User: An exposed tryptophan sits on a helix of my target, an S1 motif domain-containing protein from Micromonosporaceae. How does my 71-residue minibinder meet the site around it?

Target: MRGWATMSPDAWSLLDGRAERARRSWTETKSALPVGERVRARVLATIRFGVFVEIDGQPDALGLVEIATLPRGGELPAIGVYLDLVVVNHADHNRQVRLRPATEAVE

Starting binder: MSELEKAKKKLEKLMDKFEKAANAGDLNGYIETKDEKEFLNYLKKMTKKAKSPKEVKTLLIMFRVVFGFEQ

Predicted starting complex, target first:
């Protein structure tokens, strides 16, 4: 179970601070980032079930890209990389914006 | 009871409180995924194995970030 242990205690502490800001800003975040909104976001950290991101325009929000929404067989995005994402859910219990890759549909 | 044992018991009680609230439907919007269930089980395992209060503090932070539960 390597994914859980790959983040440093310092990285968890930084995420904890953002999670506190996300809690305080949650109502504003949901209003600014409705489901379906397309966003640009920067990778903060990865864990086994997803990729934590900072969302452009909403720096207090905490985003999570669930691992199941990422391409199979590819490498996880590196810290600091920008992703093009779509809001899929507002997770009220932990005040996280759930996101998936913005996949351009071919008709 | 040692500092370590006190820290472990406090975190274990918090995780138990979370599970009880989740099972009772008291967590607004919470839908347990397989990955979140596995992560909670991992945190419980690592709490039992922790060798220092600092390790327990990191596990508490991991729990707070992922589950958003303070009570």
């Amino acid at each position: 179970m390597r994914g859980w242990a790959t983040m440093s205690p310092d990285a968890w502490s930084l995420l904890d601070g953002r999670a506190e800001r996300a809690r305080r800003s949650w109502t504003e975040t949901k209003s600014a980032l409705p489901v379906g909104e397309r966003v640009r976001a920067r990778v903060l950290a990865t864990i086994r079930f997803g990729v934590f991101v900072e969302i452009d325009g909403q720096p207090d929000a905490l985003g999570l890209v669930e691992i199941a929404t990422l391409p199979r067989g590819g490498e996880l995005p590196a810290i600091g990389v920008y992703l093009d994402l779509v809001v899929v859910n507002h997770a009220d219990h932990n005040r996280q914006v759930r996101l998936r890759p913005a996949t351009e549909a071919v008709e | 009871m040692s500092e370590l044992e006190k820290a472990k018991k406090k975190l274990e009680k918090l995780m138990d409180k979370f599970e009880k609230a989740a099972n009772a439907g008291d967590l607004n919007g919470y839908i347990e995924t397989k990955d979140e269930k596995e992560f909670l089980n991992y945190l419980k395992k690592m709490t039992k194995k922790a060798k220092s209060p600092k390790e327990v503090k990191t596990l508490l932070i991991m729990f707070r970030v992922v589950f958003g539960f303070e009570q």

Reply: The structures and binding effects here all come from computation, and only experiments could confirm them. That tryptophan, the target's Trp12, lies against Phe39 from the binder's second helix and Ile61, Met62, Val65 and Val66 from its third. Around this nonpolar patch, binder Glu36, Glu38 and Arg64 form salt bridges with target Arg98, Arg48 and Asp16, respectively.

User: What does Glu36Gln do in the binder?

Reply: Predicted binding is essentially unchanged, so the starting design remains the running best. The neutral glutamine gives up the salt bridge and only grazes target His93 and Arg98, which suggests that this particular charge pair adds little.

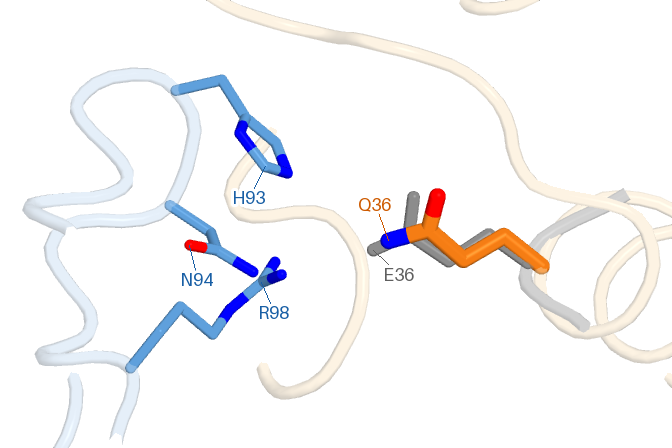
Glu36Gln is shown with the old side chain in gray, the new one in orange, and target His93, Asn94 and Arg98 in blue. Throughout, dashed lines are the polar contacts of just the one model drawn; only those that persist from model to model count as bonds in the text.

User: What about Tyr30Lys, Thr58Asn and Glu70Gln together?

Reply: Computed binding goes up, and this mutant becomes the running best. In the binder's loops, Lys30 rests against target His93 as the tyrosine does, and Gln70 gains a contact with target Arg23. On the third helix, Asn58 touches target Pro9 more lightly than threonine. Binder Asn28 loses its backbone hydrogen bond to His93, while binder Glu32 now meets that histidine and pairs with target Arg98. No single substitution can take the credit.

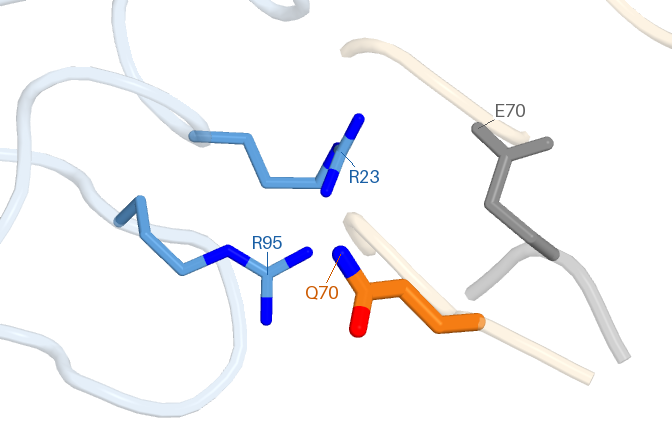
Glu70Gln is shown with target Arg23 and Arg95.

User: How does Lys30Trp fare?

Reply: It underperforms in silico, so lysine stays. Either side chain lies against target His93, but with tryptophan, binder Glu32 loses target His93 and Arg98, and binder Gln70 loses target Arg23. The bulky ring may disturb how the loop sits.

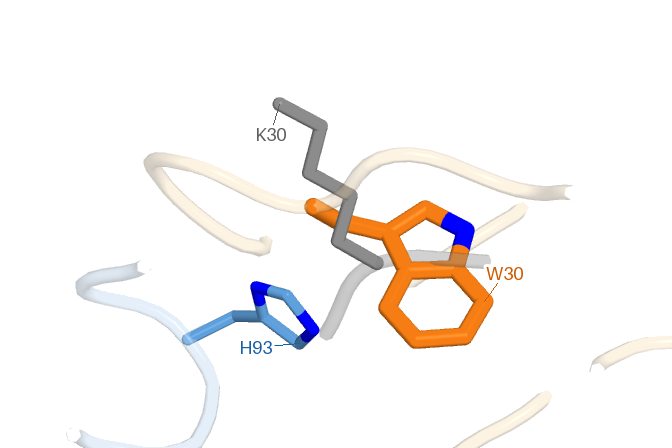
Lys30Trp is shown with target His93.

User: And Ile61Lys, on the third helix?

Reply: Predicted binding is stronger, and the substitution joins the running best. Isoleucine contacts target Trp12 and Asp16, whereas lysine lies along Ser13 and Asp16 and hydrogen-bonds to the serine. A long side chain with a positive tip plausibly suits this polar, acidic edge of the site.

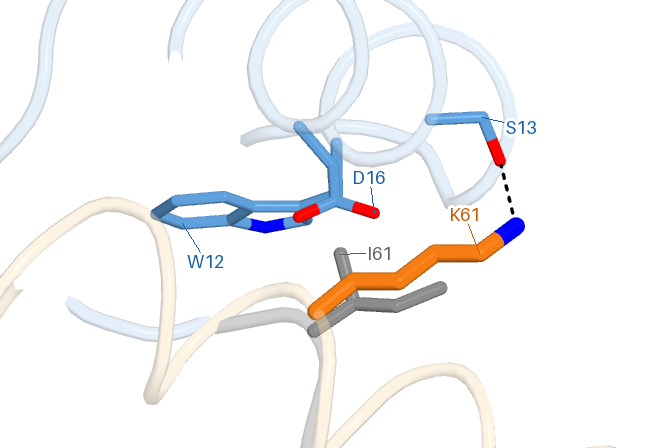
Ile61Lys is shown with target Trp12, Ser13 and Asp16.

User: What happens with Glu32Asp?

Reply: Computed binding goes down, and glutamate is kept. From its loop, Glu32 reaches target His93 and forms a salt bridge with Arg98, despite the like charge of target Glu66 nearby. Aspartate holds no lasting contact with the target. It has the same charge but is one carbon shorter, so reach appears to matter.

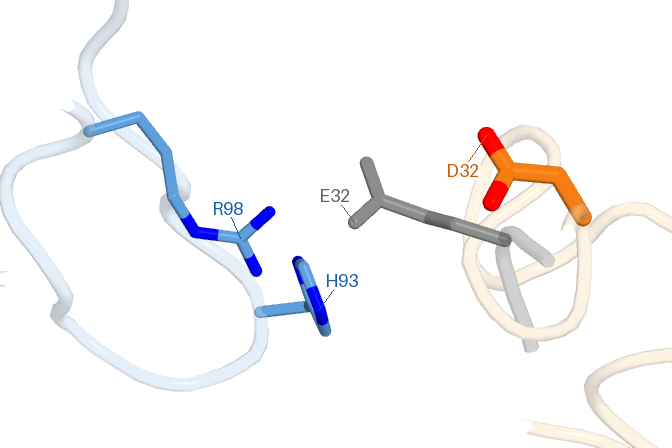
Glu32Asp is shown with target His93 and Arg98.

User: What does Phe39Lys do?

Reply: It is computed to be strongly unfavorable and is dropped. The binder's phenylalanine nestles among target Trp4, Trp12 and Phe49. The mutant cannot be placed reliably on the target, so its contacts are unknown, but putting a charge among those aromatic rings is probably costly.

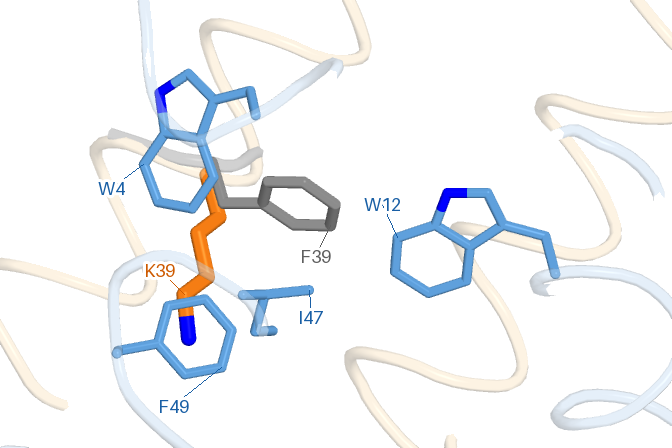
Phe39Lys is shown with the mutant laid onto the earlier design's pose, beside target Trp4, Trp12, Ile47 and Phe49.

User: Suppose the second helix takes Glu36His, Phe39Ile and Tyr42Glu.

Reply: Predicted binding is much weaker, and none is carried forward. Ile39 keeps target Phe49 but loses both tryptophans. Glu42 preserves the tyrosine's contact with target Trp4 and adds a salt bridge to Arg48, while His36 trades a faint touch on target Arg98 for one on His93. Elsewhere, binder Asn58 and Lys61 gain contact with Trp12, and binder Glu32 loses its partners. The missing ring at position 39 is a likely cause, though this mutant does not isolate it.

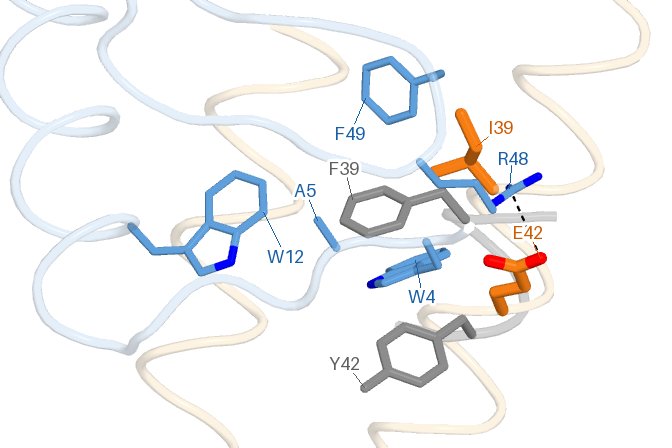
Phe39Ile and Tyr42Glu are shown with target Trp4, Trp12, Arg48 and Phe49.

User: How about Glu32Asn?

Reply: This mutant underperforms the running best in silico and is set aside. Asparagine retains neither of glutamate's contacts with target His93 and Arg98, and binder Gln70 also slips from target Arg23. Like aspartate, it is probably too short, and it lacks the charge for a salt bridge.

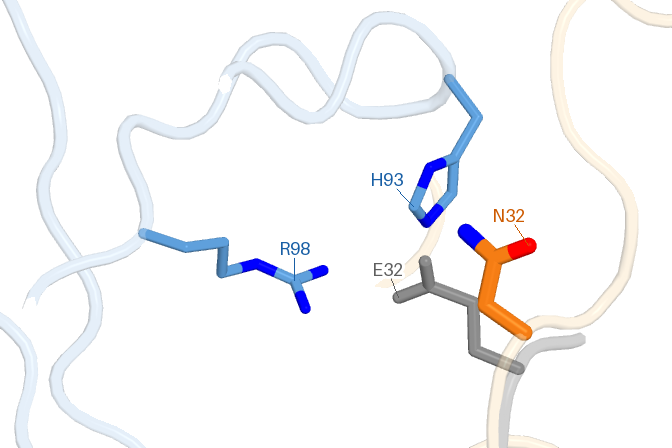
Glu32Asn is shown with target His93 and Arg98.

User: What comes of Phe39Met with Gly68Trp?

Reply: Computed binding goes down sharply, so both are discarded. In the running best, Phe39 sits among the target's aromatic rings, and the loop residue Gly68 makes a backbone hydrogen bond with target Arg95. The mutant has no dependable modelled position, so contacts cannot show which substitution does the damage.

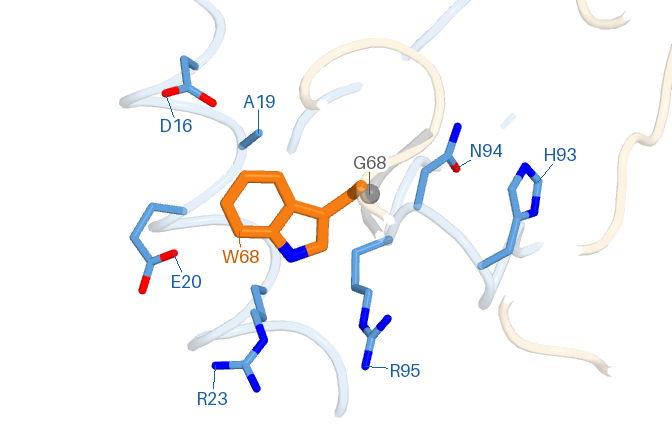
Gly68Trp is shown with target residues including Asp16, Arg23, Asn94 and Arg95.

User: And Phe39Met alone?

Reply: Predicted binding is weaker, so phenylalanine stays. Methionine still meets target Trp4 and Trp12 but misses Phe49, and a salt bridge between binder Asp35 and target Arg48 disappears. A flexible nonpolar chain seems to replace the ring only in part. The loss is smaller than when Gly68Trp is included, implying that the tryptophan adds harm, perhaps by crowding the loop.

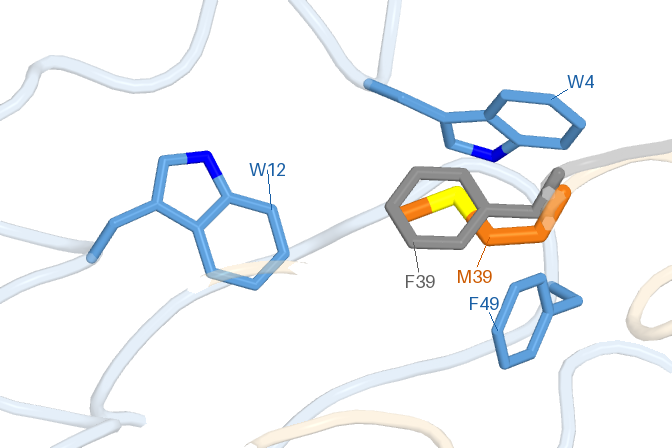
Phe39Met is shown with target Trp4, Trp12 and Phe49.

User: What do Lys30His and Glu38Asp do together?

Reply: The pair is computed to be unfavorable and is not kept. His30 still lies against target His93, Asp38 still pairs with target Arg48, and binder Tyr42 gains a contact with target Met1. However, binder Glu32 loses its salt bridge to target Arg98, as it does with Lys30Trp. That may explain the result, although the shorter acid at position 38 could also contribute.

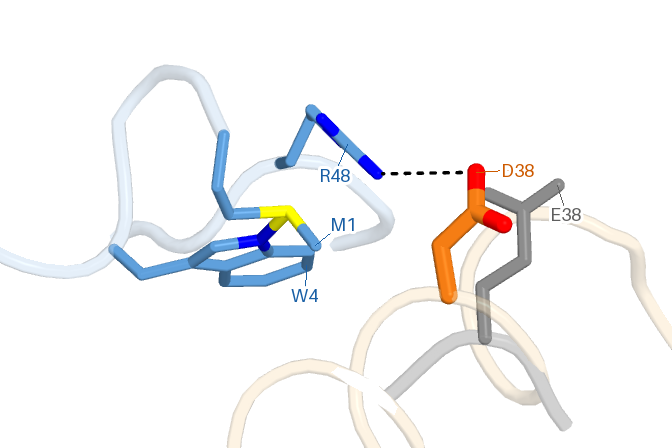
Glu38Asp is shown with target Met1, Trp4 and Arg48.

User: What if Lys30Tyr and Lys61Ile restore those starting residues?

Reply: Computed binding goes down, and both lysines remain. Ile61 regains target Trp12 but gives up the hydrogen bond to Ser13. Tyr30 keeps contact with target His93, and binder Asn28 hydrogen-bonds to target Asp92 and the His93 backbone, while binder Glu32 leaves His93 and Arg98. The loop seems to have alternative ways of meeting the target, with Lys30 favoring the one that uses Glu32.

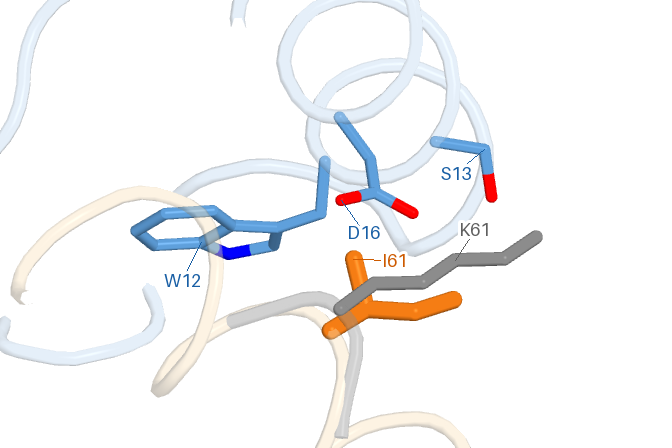
Lys61Ile is shown with target Trp12, Ser13 and Asp16.

User: How do Leu27Pro and Met62Gln fare?

Reply: This mutant outperforms in silico and becomes the running best. The substituted positions keep their partners: Pro27 only brushes target His93, and Gln62 lies against target Trp12. The gains appear elsewhere, as binder Phe39 reaches target Ile47 and binder Asn58 hydrogen-bonds to the backbone of target Pro9. Proline may stiffen the loop, or glutamine may let the third helix settle differently, but their effects cannot be separated.

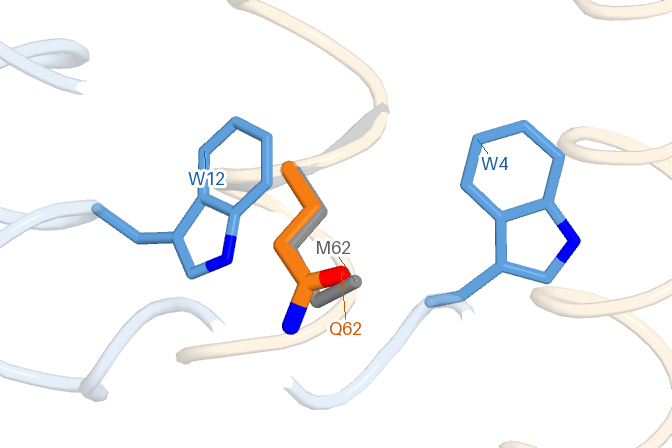
Met62Gln is shown with target Trp4 and Trp12.

User: What about Asn28Ala with Phe63Ala?

Reply: Predicted binding is weaker, so neither is adopted. Neither position holds onto the target in the running best or the mutant, so contacts do not explain the result. The loop's asparagine or the third helix's phenylalanine may help maintain the binder's own shape.

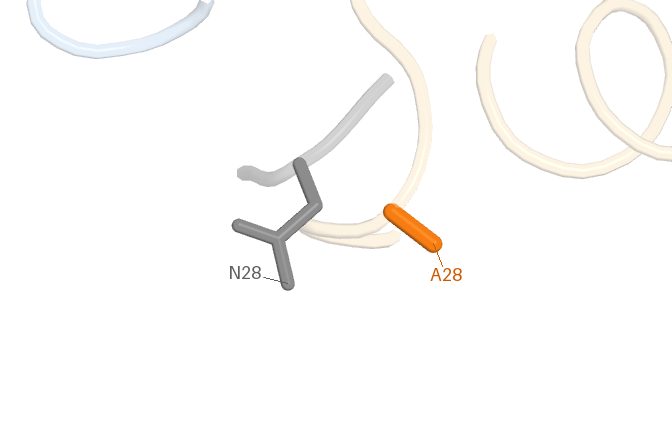
Asn28Ala is shown with no target residue close enough to draw.

User: And Lys9Glu, Lys45Glu and Ser52Thr?

Reply: Computed binding stays about level, and the running best stands. These positions, on the first helix, the second helix and a loop, remain off the interface, which may be why even charge reversals pass with little effect.

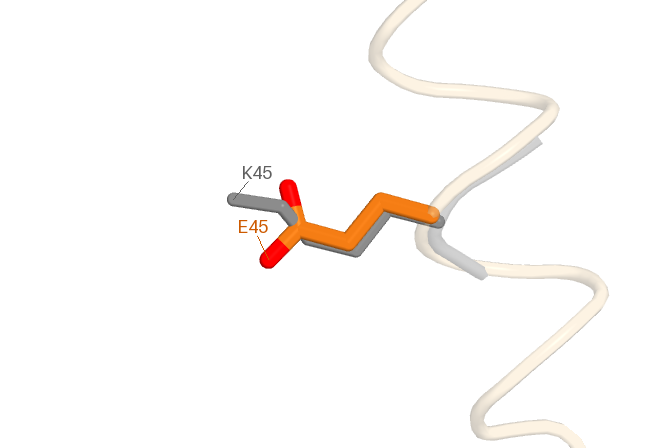
Lys45Glu is shown with no target residue in drawing range.

User: What does Lys8Gln do?

Reply: It performs about the same in silico and is not carried forward. At this position on the first helix, neither lysine nor glutamine makes a consistent contact with the target.

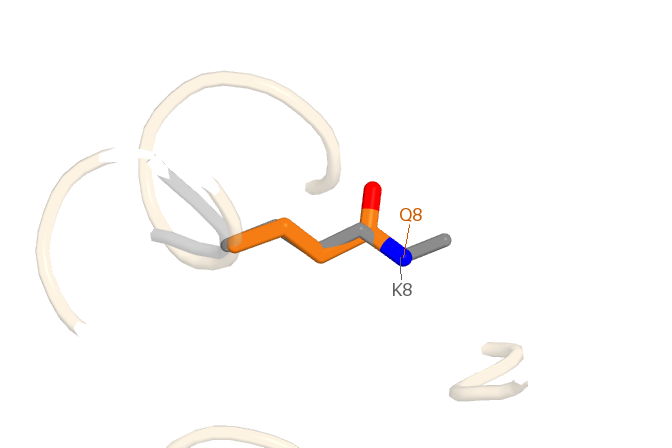
Lys8Gln is shown without target residues, as none is near enough.

User: What happens with Gln62Trp?

Reply: Predicted binding is far weaker, and glutamine stays. The new ring leaves target Trp12 and spreads across target Met1, Ala5, Met7, Leu15, Ala45, Ile47 and Phe52. Binder Lys61 and Val66 also gain contacts, but binder Phe39 loses Trp12, and binder Asp35 loses its salt bridge to target Arg48. The tryptophan appears to wedge into the site and disrupt the aromatic cluster, so touching more of the target need not help.

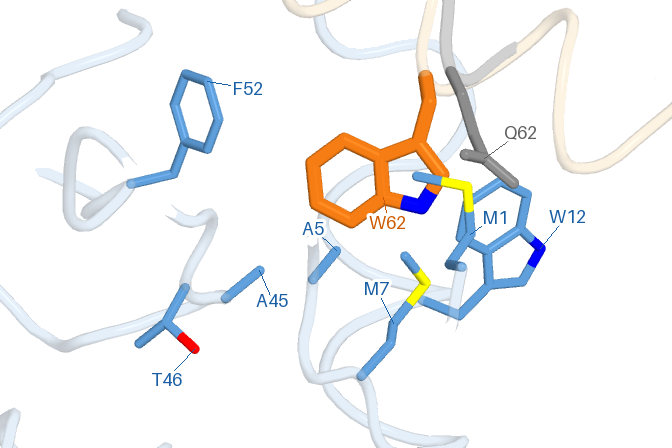
Gln62Trp is shown with target residues including Met7, Trp12, Ala45 and Phe52.

User: How about Met1Asn, Lys20Ala and Lys34Glu in the binder?

Reply: The set is computed to be roughly neutral, leaving the running best as it is. These residues sit at the chain's start, on the first helix and on the second, and none engages the target steadily before or after.

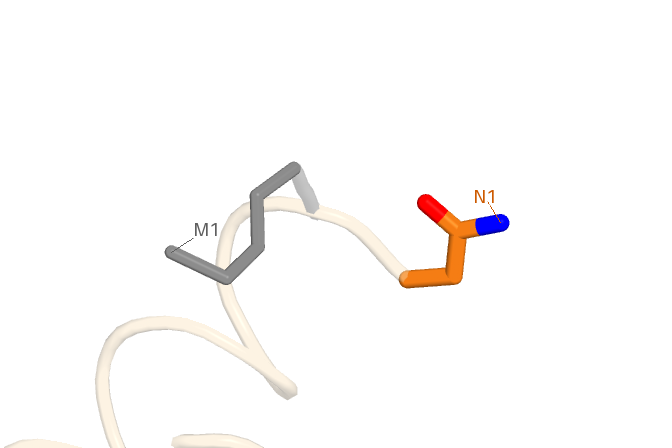
Met1Asn is shown with the old binder laid onto the new pose and no target residue close enough to draw.

User: And Lys34Glu by itself?

Reply: Computed binding hardly moves, so lysine is retained. Although its neighbor Asp35 meets the target, position 34 has no stable contact with either charge, and the acid finds no partner among the target's arginines.

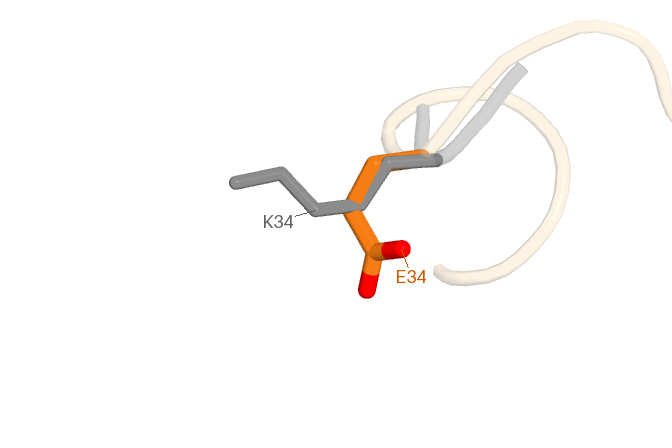
Lys34Glu is shown with no target residue near enough to include.

User: Which design is best overall?

Reply: It carries Leu27Pro, Tyr30Lys, Thr58Asn, Ile61Lys, Met62Gln and Glu70Gln. Its predicted binding is much stronger than the starting design's, and its interface is modelled with confidence.

Final binder: MSELEKAKKKLEKLMDKFEKAANAGDPNGKIETKDEKEFLNYLKKMTKKAKSPKEVKNLLKQFRVVFGFQQ

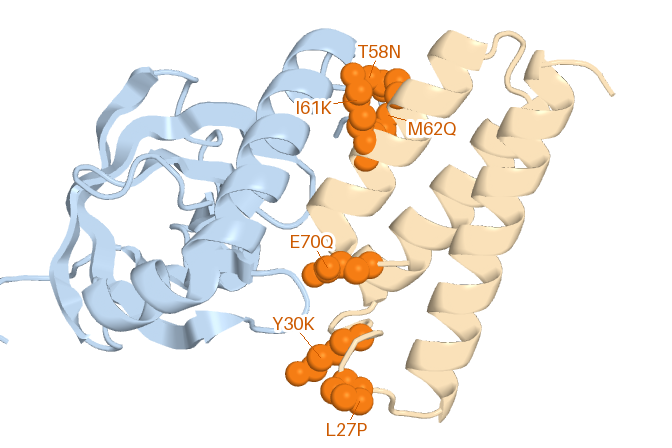
The whole final complex is shown with the target in pale blue, the binder in pale orange, and side chains that differ from the start as orange spheres.

User: What does this target want from a binder?

Reply: The predictions favor a closely fitted nonpolar center. Binder Phe39 spans target Trp4, Trp12, Ile47 and Phe49, and every mutant that replaces it underperforms. Binder Val65 and Val66 also cover Trp12, and together with Gly68 they form backbone hydrogen bonds to the target's stretch from Asn94 to Gln96, though no mutant tests the valines. Binder position 62 accommodates a slender side chain, glutamine or methionine, against Trp12.

Around that center, the predictions favor polar side chains with enough reach: Glu32 for target His93 and Arg98, Lys30 beside it on His93, and Lys61 for target Ser13 and Asp16. Binder Asp35 and Glu38 pair with target Arg48, and binder Arg64 with Asp16, although their separate contributions are unknown.

The changes to avoid are a charge or the loss of the ring at binder position 39, a shorter side chain at 32, and bulky rings at 30, 62 and probably 68. Most changes tried away from the interface leave computed binding about the same, but trimming Asn28 and Phe63 together is predicted to weaken it.